# Fitting a nanobody to an aromatic site on a DUF4136 protein

How do you cover a patch of exposed aromatic rings while satisfying the acidic side chains and backbone groups scattered among them? That was the problem posed by this site on a DUF4136 domain-containing protein from Bacteroidota. Every structure and binding effect that follows came from computation, not measurement.

The target: MRQTLLILTFILTSFMSFGQTQHLEPAKDFKQYEGDLKEYYDNVFPLLYKDYSDKPIARYTSMPSFSNEYSFSIEKIEGKNFVVSNRMSENFWYAKKRKKVKVITSKTELTNDLYLKIVDLFKLLEEQTKKPEKNITGFDGVTYYFATTDKNGQIKIGETWSPDDNSLLDRLVKICDNVYSLGNRNNVSQTDILRDIENLLNDLKK

The starting nanobody: QVQLQESGGGLVQAGGSLRLSCAASGSTIEDAAPGWYRQAPGKQREFVAISSPRGIDYAGSVKGRFTISRDNAKNTVYLQMNSLEPEDTAVYYCNVSKPPYSYWGQGTQVTVSA

The predicted pose of the binder on its target:
Amino acid sequence: MRQTLLILTFILTSFMSFGQTQHLEPAKDFKQYEGDLKEYYDNVFPLLYKDYSDKPIARYTSMPSFSNEYSFSIEKIEGKNFVVSNRMSENFWYAKKRKKVKVITSKTELTNDLYLKIVDLFKLLEEQTKKPEKNITGFDGVTYYFATTDKNGQIKIGETWSPDDNSLLDRLVKICDNVYSLGNRNNVSQTDILRDIENLLNDLKK
Amino acid sequence: QVQLQESGGGLVQAGGSLRLSCAASGSTIEDAAPGWYRQAPGKQREFVAISSPRGIDYAGSVKGRFTISRDNAKNTVYLQMNSLEPEDTAVYYCNVSKPPYSYWGQGTQVTVSA
């Protein structure tokens, strides 16, 4: 009787989780483009990743349709852990003169606890990244990329598009936007970010 | 969901003309980069033309013969193909891109006979 009740409860909980995207998808390839699209992709990422390691520990990229693109990367600089934040001075697709677009860079030193939890988060995200059962392509919105380097030295990149409000992926994006803001030297609490990461990690692990 | 509907393909004699159309729904093309690609049997897909907010580009093999244009009110991109040659025979694909998004049409066959 107790075992039957536990099985029923577990089944109902699993059933209610089925309606939400709970994982990143493998990032799409950009190499197929030519002309102005090729020029865009060949230049936008080198700008966004200025001064970042080419073997990311944890790298987040926000690609909004209409507002400025931005990113952060977790970097070790002279034995200390930093978040380095880059933003474009204007949206690169709509810029009239792409050569005049600047990257604005800032950084903030991380506490060791926050650094370790960001690393843990990005490792778990990579482990949970998988192809979707349905290929849903978006309209205007925001595409987000999450990159880390696996144990074999391979760069792994997950993506999500404009996740549903209050989904696990929406919480991930909000956390990463707060980490970006921390690197951009905005008044953001590292303790609050740490707590939010811990809560998200627990929910991702179930 | 963005959908692309291509039309205007067919069979034409060398030296003739065709006009391809690609009607988009679900997103505007006004601030996007609609374009055309083609794939001949046994070959990789190759670029033909693009109309972006920054201007128009053509592949060297079609420059002077093909003209891309758009009608934003109809949300439609066109490819006017003049002085067609047998080497232009391919499936022609419409692409509408607004980074980081990209959408492809189903393709329309163009066959140019000697």

Residues were numbered sequentially along each chain, not by an antibody scheme. At the outset, the binder's CDR1 and CDR2 loops lay around target Asp36, Leu37, Trp93 and Tyr94, while CDR3 reached across to target Phe139 and Trp161. Each variant was built on the current lead, the best design so far, and compared with it.

## 1. p.Ala33Ser/p.Pro53Ala

Binder Ala33 in CDR1 rested on target Leu37 and Trp93, and binder Pro53 in CDR2 shared that tryptophan. The two mutations were predicted to strengthen binding, and the variant became the current lead.

In a shifted pose, Ser33 hydrogen-bonded to target Asp36, Ala53 met target Tyr94, and binder Arg45 formed a salt bridge with target Glu34. A small hydroxyl plausibly suited the neighbouring carboxylate, though neither mutation was tested alone.

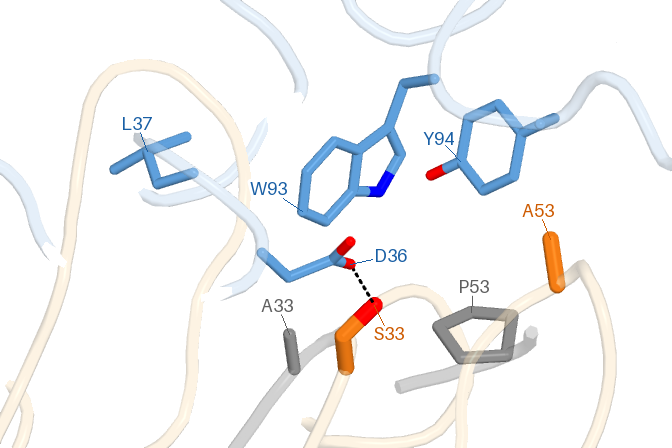
The mutations p.Ala33Ser/p.Pro53Ala, with old side chains gray, new ones orange, and target Asp36, Leu37, Trp93 and Tyr94 blue. Each close-up shows one of several predicted models, with close polar atoms joined by dashes; the text counts only contacts that most of the models share.

## 2. p.Ile50Thr/p.Arg54Thr

In CDR2, binder Ile50 touched target Asp36. Binder Arg54 formed a salt bridge with that aspartate, hydrogen-bonded to the backbone of target Trp93 and Ala95, and lay along target Lys96 and Arg98. Predicted binding was sharply reduced.

No reliable pose emerged. Threonine was probably too short to reach the backbone groups that arginine had held.

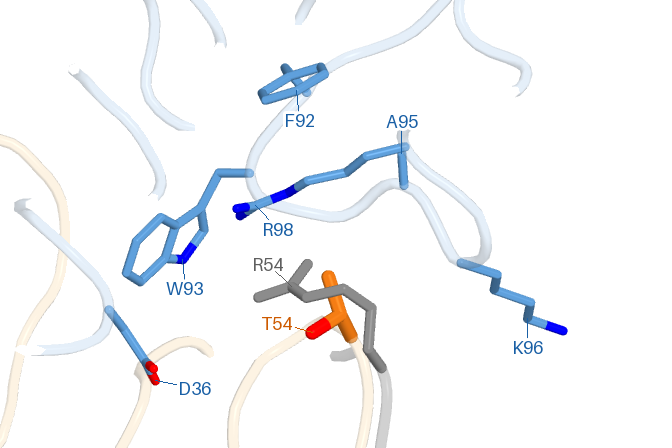
The mutation p.Arg54Thr beside target Asp36, Trp93, Ala95 and Arg98.

## 3. p.Ser52Arg/p.Tyr103Phe

Binder Ser52 in CDR2 grazed target Asp36, and binder Tyr103 in CDR3 leaned on target Phe139. This variant was inferior by the score.

Phe103 kept the ring contact and Arg52 gained a salt bridge to target Asp36, but binder Arg54 lost both hydrogen bonds to the target backbone. The extra charge pair may have cost more than it offered.

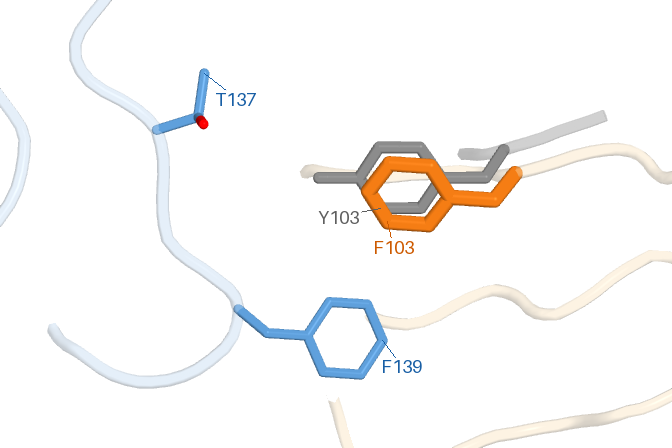
The mutation p.Tyr103Phe with target Thr137 and Phe139.

## 4. p.Arg54Tyr/p.Tyr101Arg

Here binder Arg54, which linked target Asp36, Trp93 and Ala95, traded identities with CDR3 Tyr101, which lay on target Thr137 and Gly138. The result was expected to be a far weaker binder.

It could not be placed with confidence. Losing the hydrogen bonds of Arg54 was a plausible cause, but this pair alone could not separate the two effects.

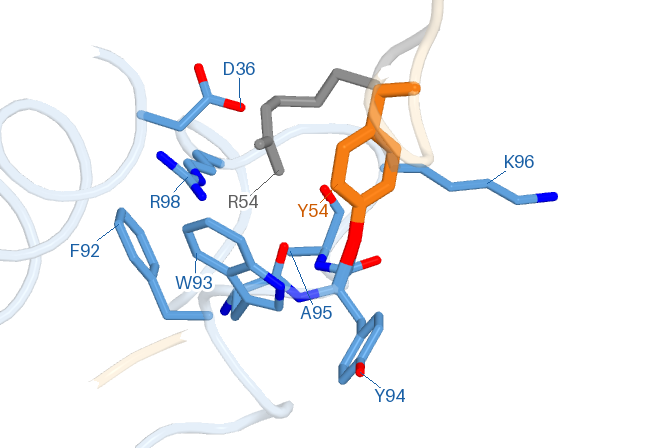
The mutation p.Arg54Tyr among target Asp36, Trp93, Tyr94 and Ala95.

## 5. p.Ser27Tyr/p.Ala53Asp

Two small binder residues changed next: Ser27 in CDR1, against target Phe139, and Ala53, against target Tyr94. The mutations were predicted to weaken binding greatly.

There were no dependable contacts to explain why. A carboxylate may have been costly to bury against an aromatic ring, or the new tyrosine may have crowded CDR1.

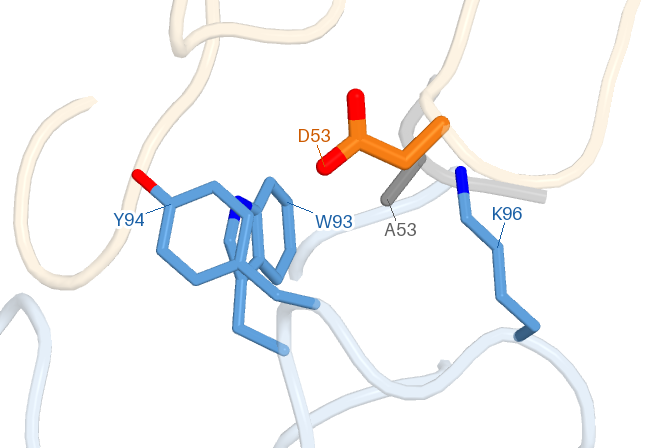
The mutation p.Ala53Asp near target Trp93, Tyr94 and Lys96.

## 6. p.Ser52Asn/p.Pro100Asp

Binder Ser52 only brushed target Asp36, whereas Pro100 in CDR3 sat on target Thr143 and hydrogen-bonded through its backbone to target Tyr33. The variant was far inferior by the score.

Its pose was uncertain. Aspartate probably loosened a turn that proline had restrained, while bringing charge into largely uncharged surroundings.

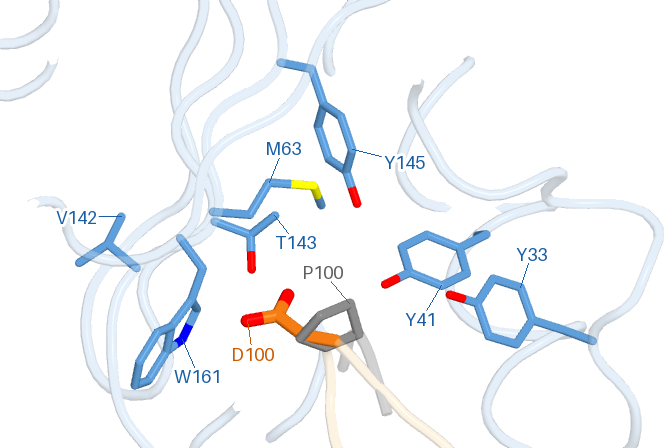
The mutation p.Pro100Asp, laid onto the earlier design's pose, with target Tyr33, Thr143 and Trp161.

## 7. p.Asp31Ile/p.Tyr101Arg

Binder Asp31 in CDR1 touched target Phe66 and Tyr94, close to the like charge of target Asp140. Binder Tyr101 still lay on target Thr137 and Gly138. These mutations were expected to enhance affinity, and both joined the current lead.

Ile31 nestled against target Phe66 and Phe139 and retained a backbone hydrogen bond to target Tyr94. Arg101 contacted target Ile136 and Trp161 and bonded to the backbone of target Gly138. Trading charge repulsion for hydrophobic packing likely helped, even though binder Lys98 lost its salt bridge to target Asp140. In hindsight, p.Arg54Tyr looked the likelier problem in variant 4.

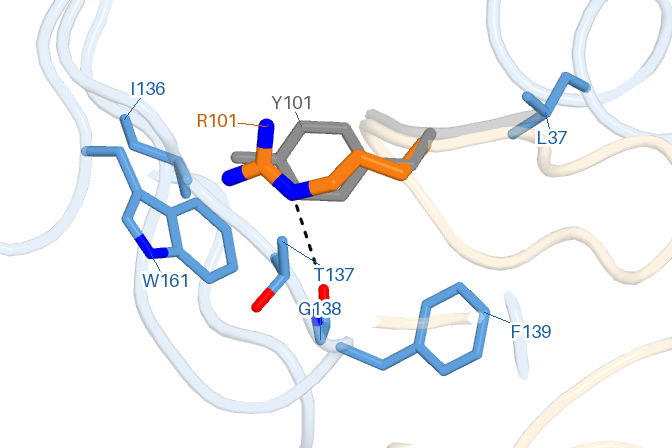
The mutation p.Tyr101Arg with target Ile136, Gly138 and Trp161.

## 8. p.Thr28Ile/p.Pro34Val

In CDR1, binder Thr28 just reached target Phe139, and binder Pro34 had no lasting contact with the target. Predicted binding was improved, making this the current lead.

Ile28 and the binder's framework Val2 now lay against target Phe139, replacing binder Ser27, Ala32 and Val96. A larger nonpolar side chain may have covered that ring better. Val34 still made no steady contact, although it could have altered the loop's shape.

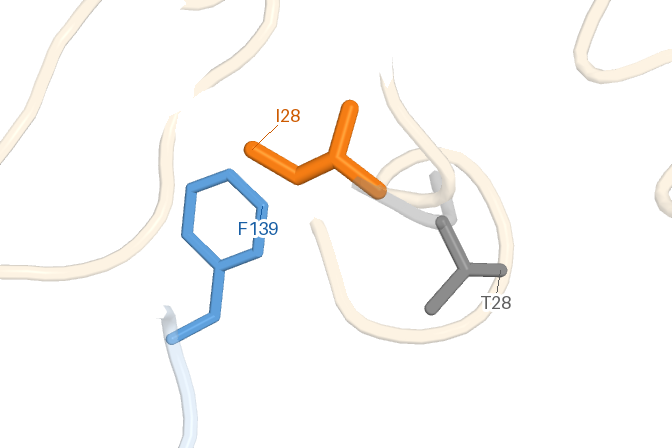
The mutation p.Thr28Ile beside target Phe139.

## 9. p.Lys98Asn/p.Pro99Tyr

In CDR3, binder Lys98 hydrogen-bonded to target Ser65 and ran along target Phe66 and Tyr94. Binder Pro99 sat among target Leu37, Tyr40 and Trp93. The pair was expected to reduce affinity substantially.

Asn98 bonded only to target Tyr94. Tyr99 added target Tyr41, Met63 and Ser65 to its partners, but binder Ile31 and Pro100 lost their backbone hydrogen bonds. The bigger ring perhaps gained its contacts by displacing its neighbours.

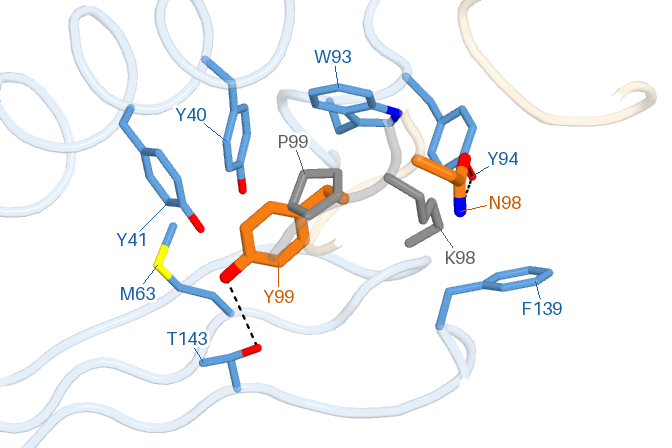
The mutations p.Lys98Asn/p.Pro99Tyr with target Tyr40, Tyr41, Met63, Trp93 and Tyr94.

## 10. p.Ile31Leu/p.Ser33Glu

Binder Ile31 spanned target Phe66 and Phe139, while binder Ser33 hydrogen-bonded to target Asp36. This variant was expected to be a much weaker binder.

Leu31 no longer reached target Phe139, and Glu33 put a negative charge beside target Asp36. Repulsion in place of a hydrogen bond seemed a likely cause, with poorer packing possibly adding to it.

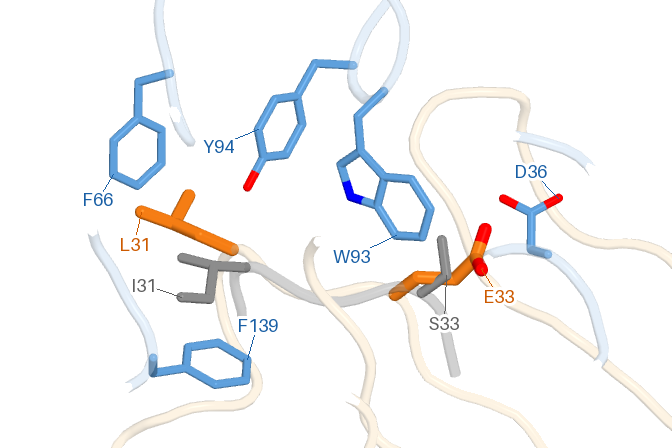
The mutations p.Ile31Leu/p.Ser33Glu among target Asp36, Phe66, Trp93 and Phe139.

## 11. p.Arg54Gln/p.Arg101Ser

Two binder arginines were replaced: Arg54, which held target Asp36 and the backbone of target Trp93 and Ala95, and Arg101, which bonded to target Gly138. Predicted binding was essentially unchanged, so the current lead stayed.

Gln54 preserved both backbone hydrogen bonds without the salt bridge, and Ser101 merely skimmed target Leu37 and Thr137. This suggested that hydrogen bonding mattered more than charge at position 54, perhaps because glutamine also escaped repulsion from target Arg98.

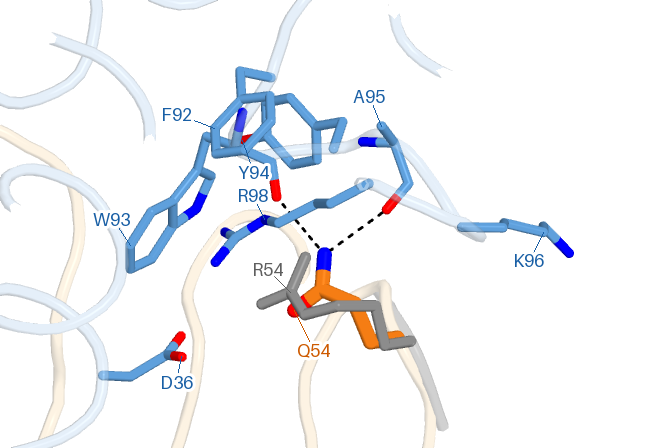
The mutation p.Arg54Gln with target Asp36, Trp93, Ala95 and Arg98.

## 12. p.Ser33Leu/p.Arg54Lys

Binder Ser33 and Arg54 both engaged target Asp36 and Trp93. Replacing them was predicted to weaken binding severely.

No trustworthy pose was found. Leucine may have been too bulky for the serine's space, and lysine, despite its charge, may have failed to reproduce arginine's hydrogen-bonding geometry.

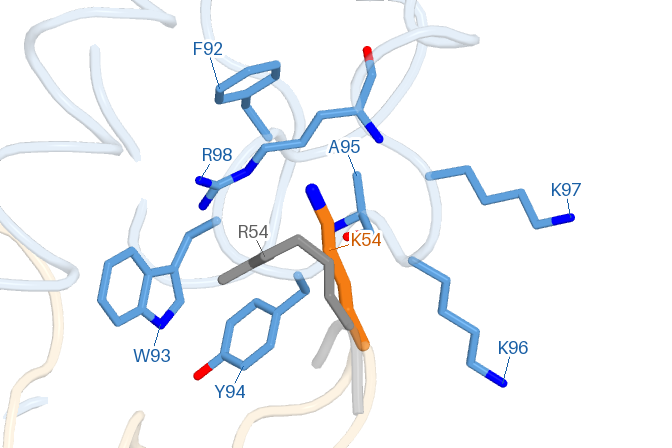
The mutation p.Arg54Lys, superimposed on the earlier design's pose, near target Trp93, Ala95 and Arg98.

## 13. p.Ile31Tyr/p.Arg101Phe

Aromatic rings replaced binder Ile31, which contacted target Phe66 and Phe139, and binder Arg101, which bonded to the backbone of target Gly138. Predicted binding was reduced.

Phe101 spread over target Ile136 through Phe139 and Trp161, but without that hydrogen bond. Tyr31 exchanged packing on target Phe139 for Tyr94, and binder Lys98 lost a bond to target Ser65. The broader contact apparently did not repay those losses.

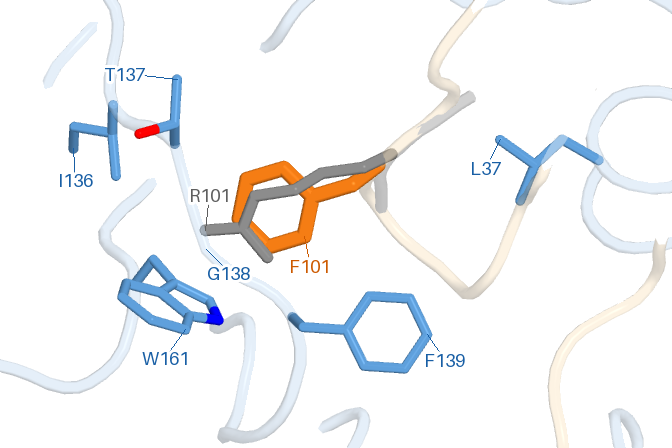
The mutation p.Arg101Phe with target Ile136, Gly138, Phe139 and Trp161.

## 14. p.Ile31Phe/p.Ala53Leu

Binder Ile31, on the two target phenylalanines, and binder Ala53, on target Tyr94, both grew while staying hydrophobic. The variant was markedly inferior by the score.

Phe31 left the phenylalanines for target Trp93 and Tyr94, where Leu53 also settled, and binder Val2, Ile50 and Ser97 lost contacts. Two larger residues in one area probably pushed the interface out of register.

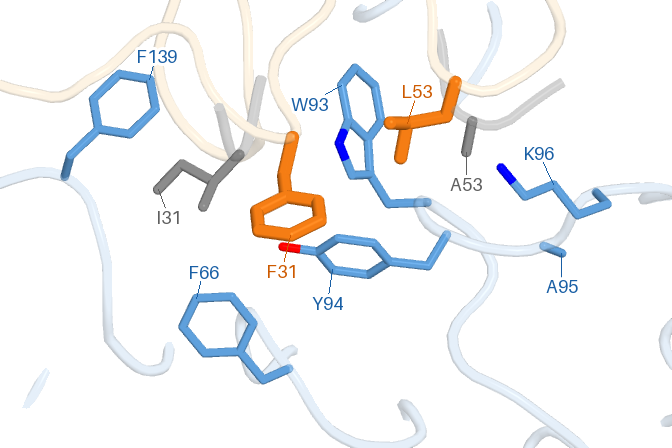
The mutations p.Ile31Phe/p.Ala53Leu among target Phe66, Trp93, Tyr94 and Phe139.

## 15. p.Ile31Phe/p.Arg54Leu

Phenylalanine again replaced binder Ile31 beside target Phe66 and Phe139, while leucine replaced binder Arg54, the partner of target Asp36, Trp93 and Ala95. Together they were expected to reduce affinity greatly.

The pose remained unresolved. Leucine's side chain could donate no hydrogen bonds, which may have compounded a poor fit at position 31.

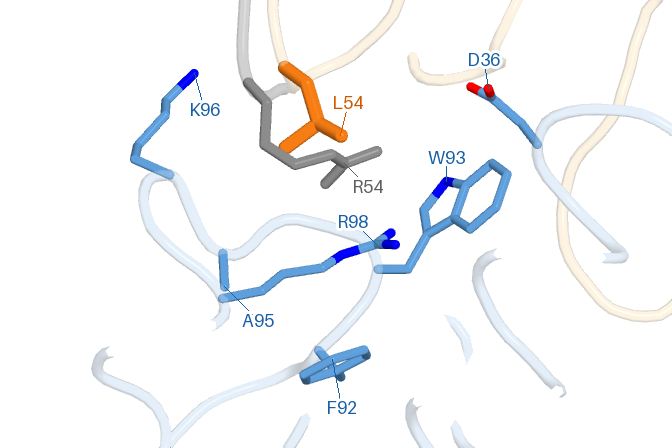
The mutation p.Arg54Leu beside target Asp36, Trp93, Ala95 and Arg98.

## 16. p.Ile50Pro/p.Arg54Tyr

Binder Ile50 and Arg54 both met target Asp36, with the arginine also reaching the target backbone at Trp93 and Ala95. Predicted binding was heavily reduced.

Pro50 made no persistent contact, and Tyr54 simply leaned on target Tyr94, which binder Ala53 and Lys98 had left. Ring packing seemed a poor substitute for the hydrogen bonds, and proline may also have distorted the start of CDR2.

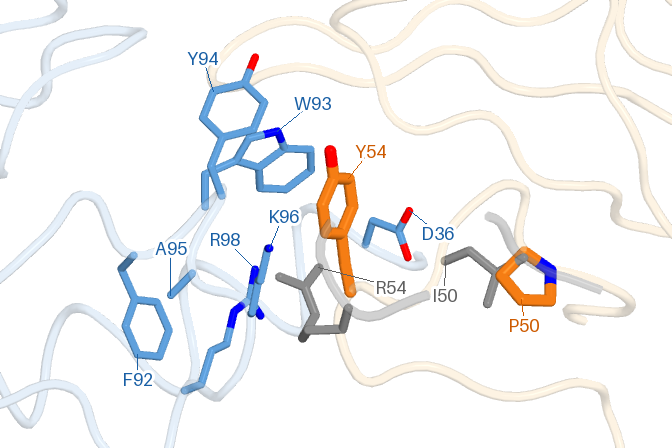
The mutations p.Ile50Pro/p.Arg54Tyr with target Asp36, Trp93, Tyr94 and Ala95.

## 17. p.Ile50Glu/p.Pro99Ile

Binder Ile50 lay against target Asp36, and binder Pro99 against target Leu37, Tyr40 and Trp93. The variant was expected to be a weaker binder.

Ile99 kept the proline's partners, but binder Pro100 lost its hydrogen bond to target Tyr33. Glu50 bonded to the backbone of target Asp36 while approaching its negative charge. Repulsion, a looser CDR3, or both could have been responsible.

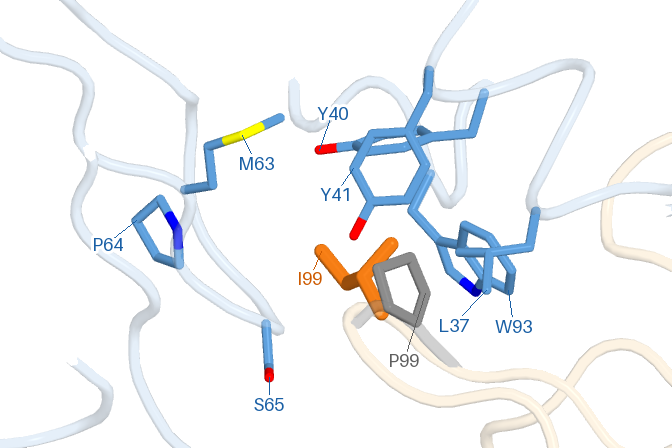
The mutation p.Pro99Ile among target Leu37, Tyr40 and Trp93.

## 18. p.Ile31Thr/p.Pro100Asn

Binder Ile31 covered target Phe66 and Phe139, and binder Pro100 touched target Trp161 and bonded to target Tyr33. The polar replacements were predicted to weaken binding.

Asn100 found hydrogen bonds to target Tyr41 and the backbone of target Met63, while Thr31 kept only its backbone bond to target Tyr94. The new polar contacts apparently fell short of the lost hydrophobic packing.

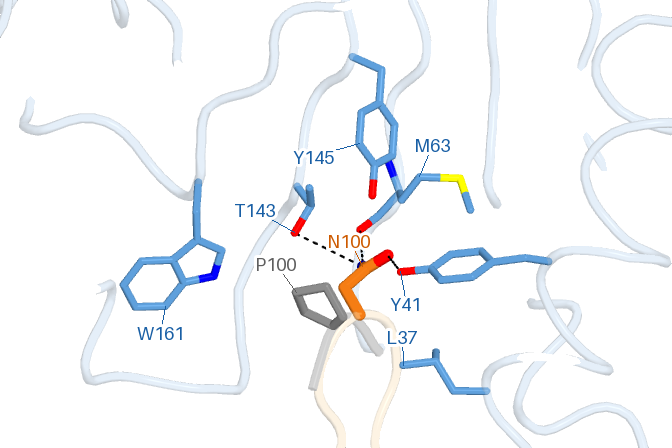
The mutation p.Pro100Asn with target Tyr41, Met63, Thr143 and Trp161.

## What the predictions favored

The best design overall was variant 8, carrying p.Thr28Ile/p.Asp31Ile/p.Ala33Ser/p.Pro34Val/p.Pro53Ala/p.Tyr101Arg. It was far superior to the start by the score, with a confidently predicted interface.

Its sequence: QVQLQESGGGLVQAGGSLRLSCAASGSIIEIASVGWYRQAPGKQREFVAISSARGIDYAGSVKGRFTISRDNAKNTVYLQMNSLEPEDTAVYYCNVSKPPRSYWGQGTQVTVSA

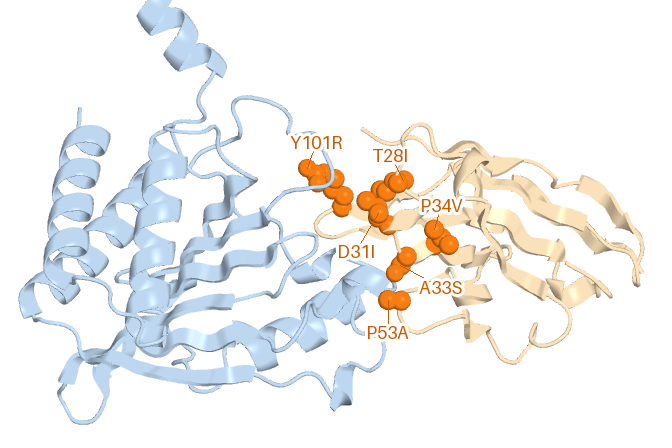
The whole final complex, with the target pale blue, the binder pale orange, and side chains that differ from the start as orange spheres.

So what did this target want? Because mutations came in pairs, the preferences at single positions remained inferences. The predictions favored isoleucine at binder positions 28 and 31, covering target Phe139 and, from position 31, Phe66. They favored small residues nearby: serine at binder position 33 to bond with target Asp36, and alanine at 53 against target Tyr94.

At binder position 54, they favored a long hydrogen-bond donor, arginine or glutamine, able to reach the backbone of target Trp93 and Ala95. In CDR3, they favored keeping Lys98 against target Ser65, and Pro99 and Pro100 against the target's aromatic rings, while position 101 appeared more forgiving.

The changes to avoid were acidic residues near target Asp36, extra bulk at binder positions 31, 33 and 53, and new contacts gained at the expense of the backbone hydrogen bonds made by binder residues 31, 54 and 100.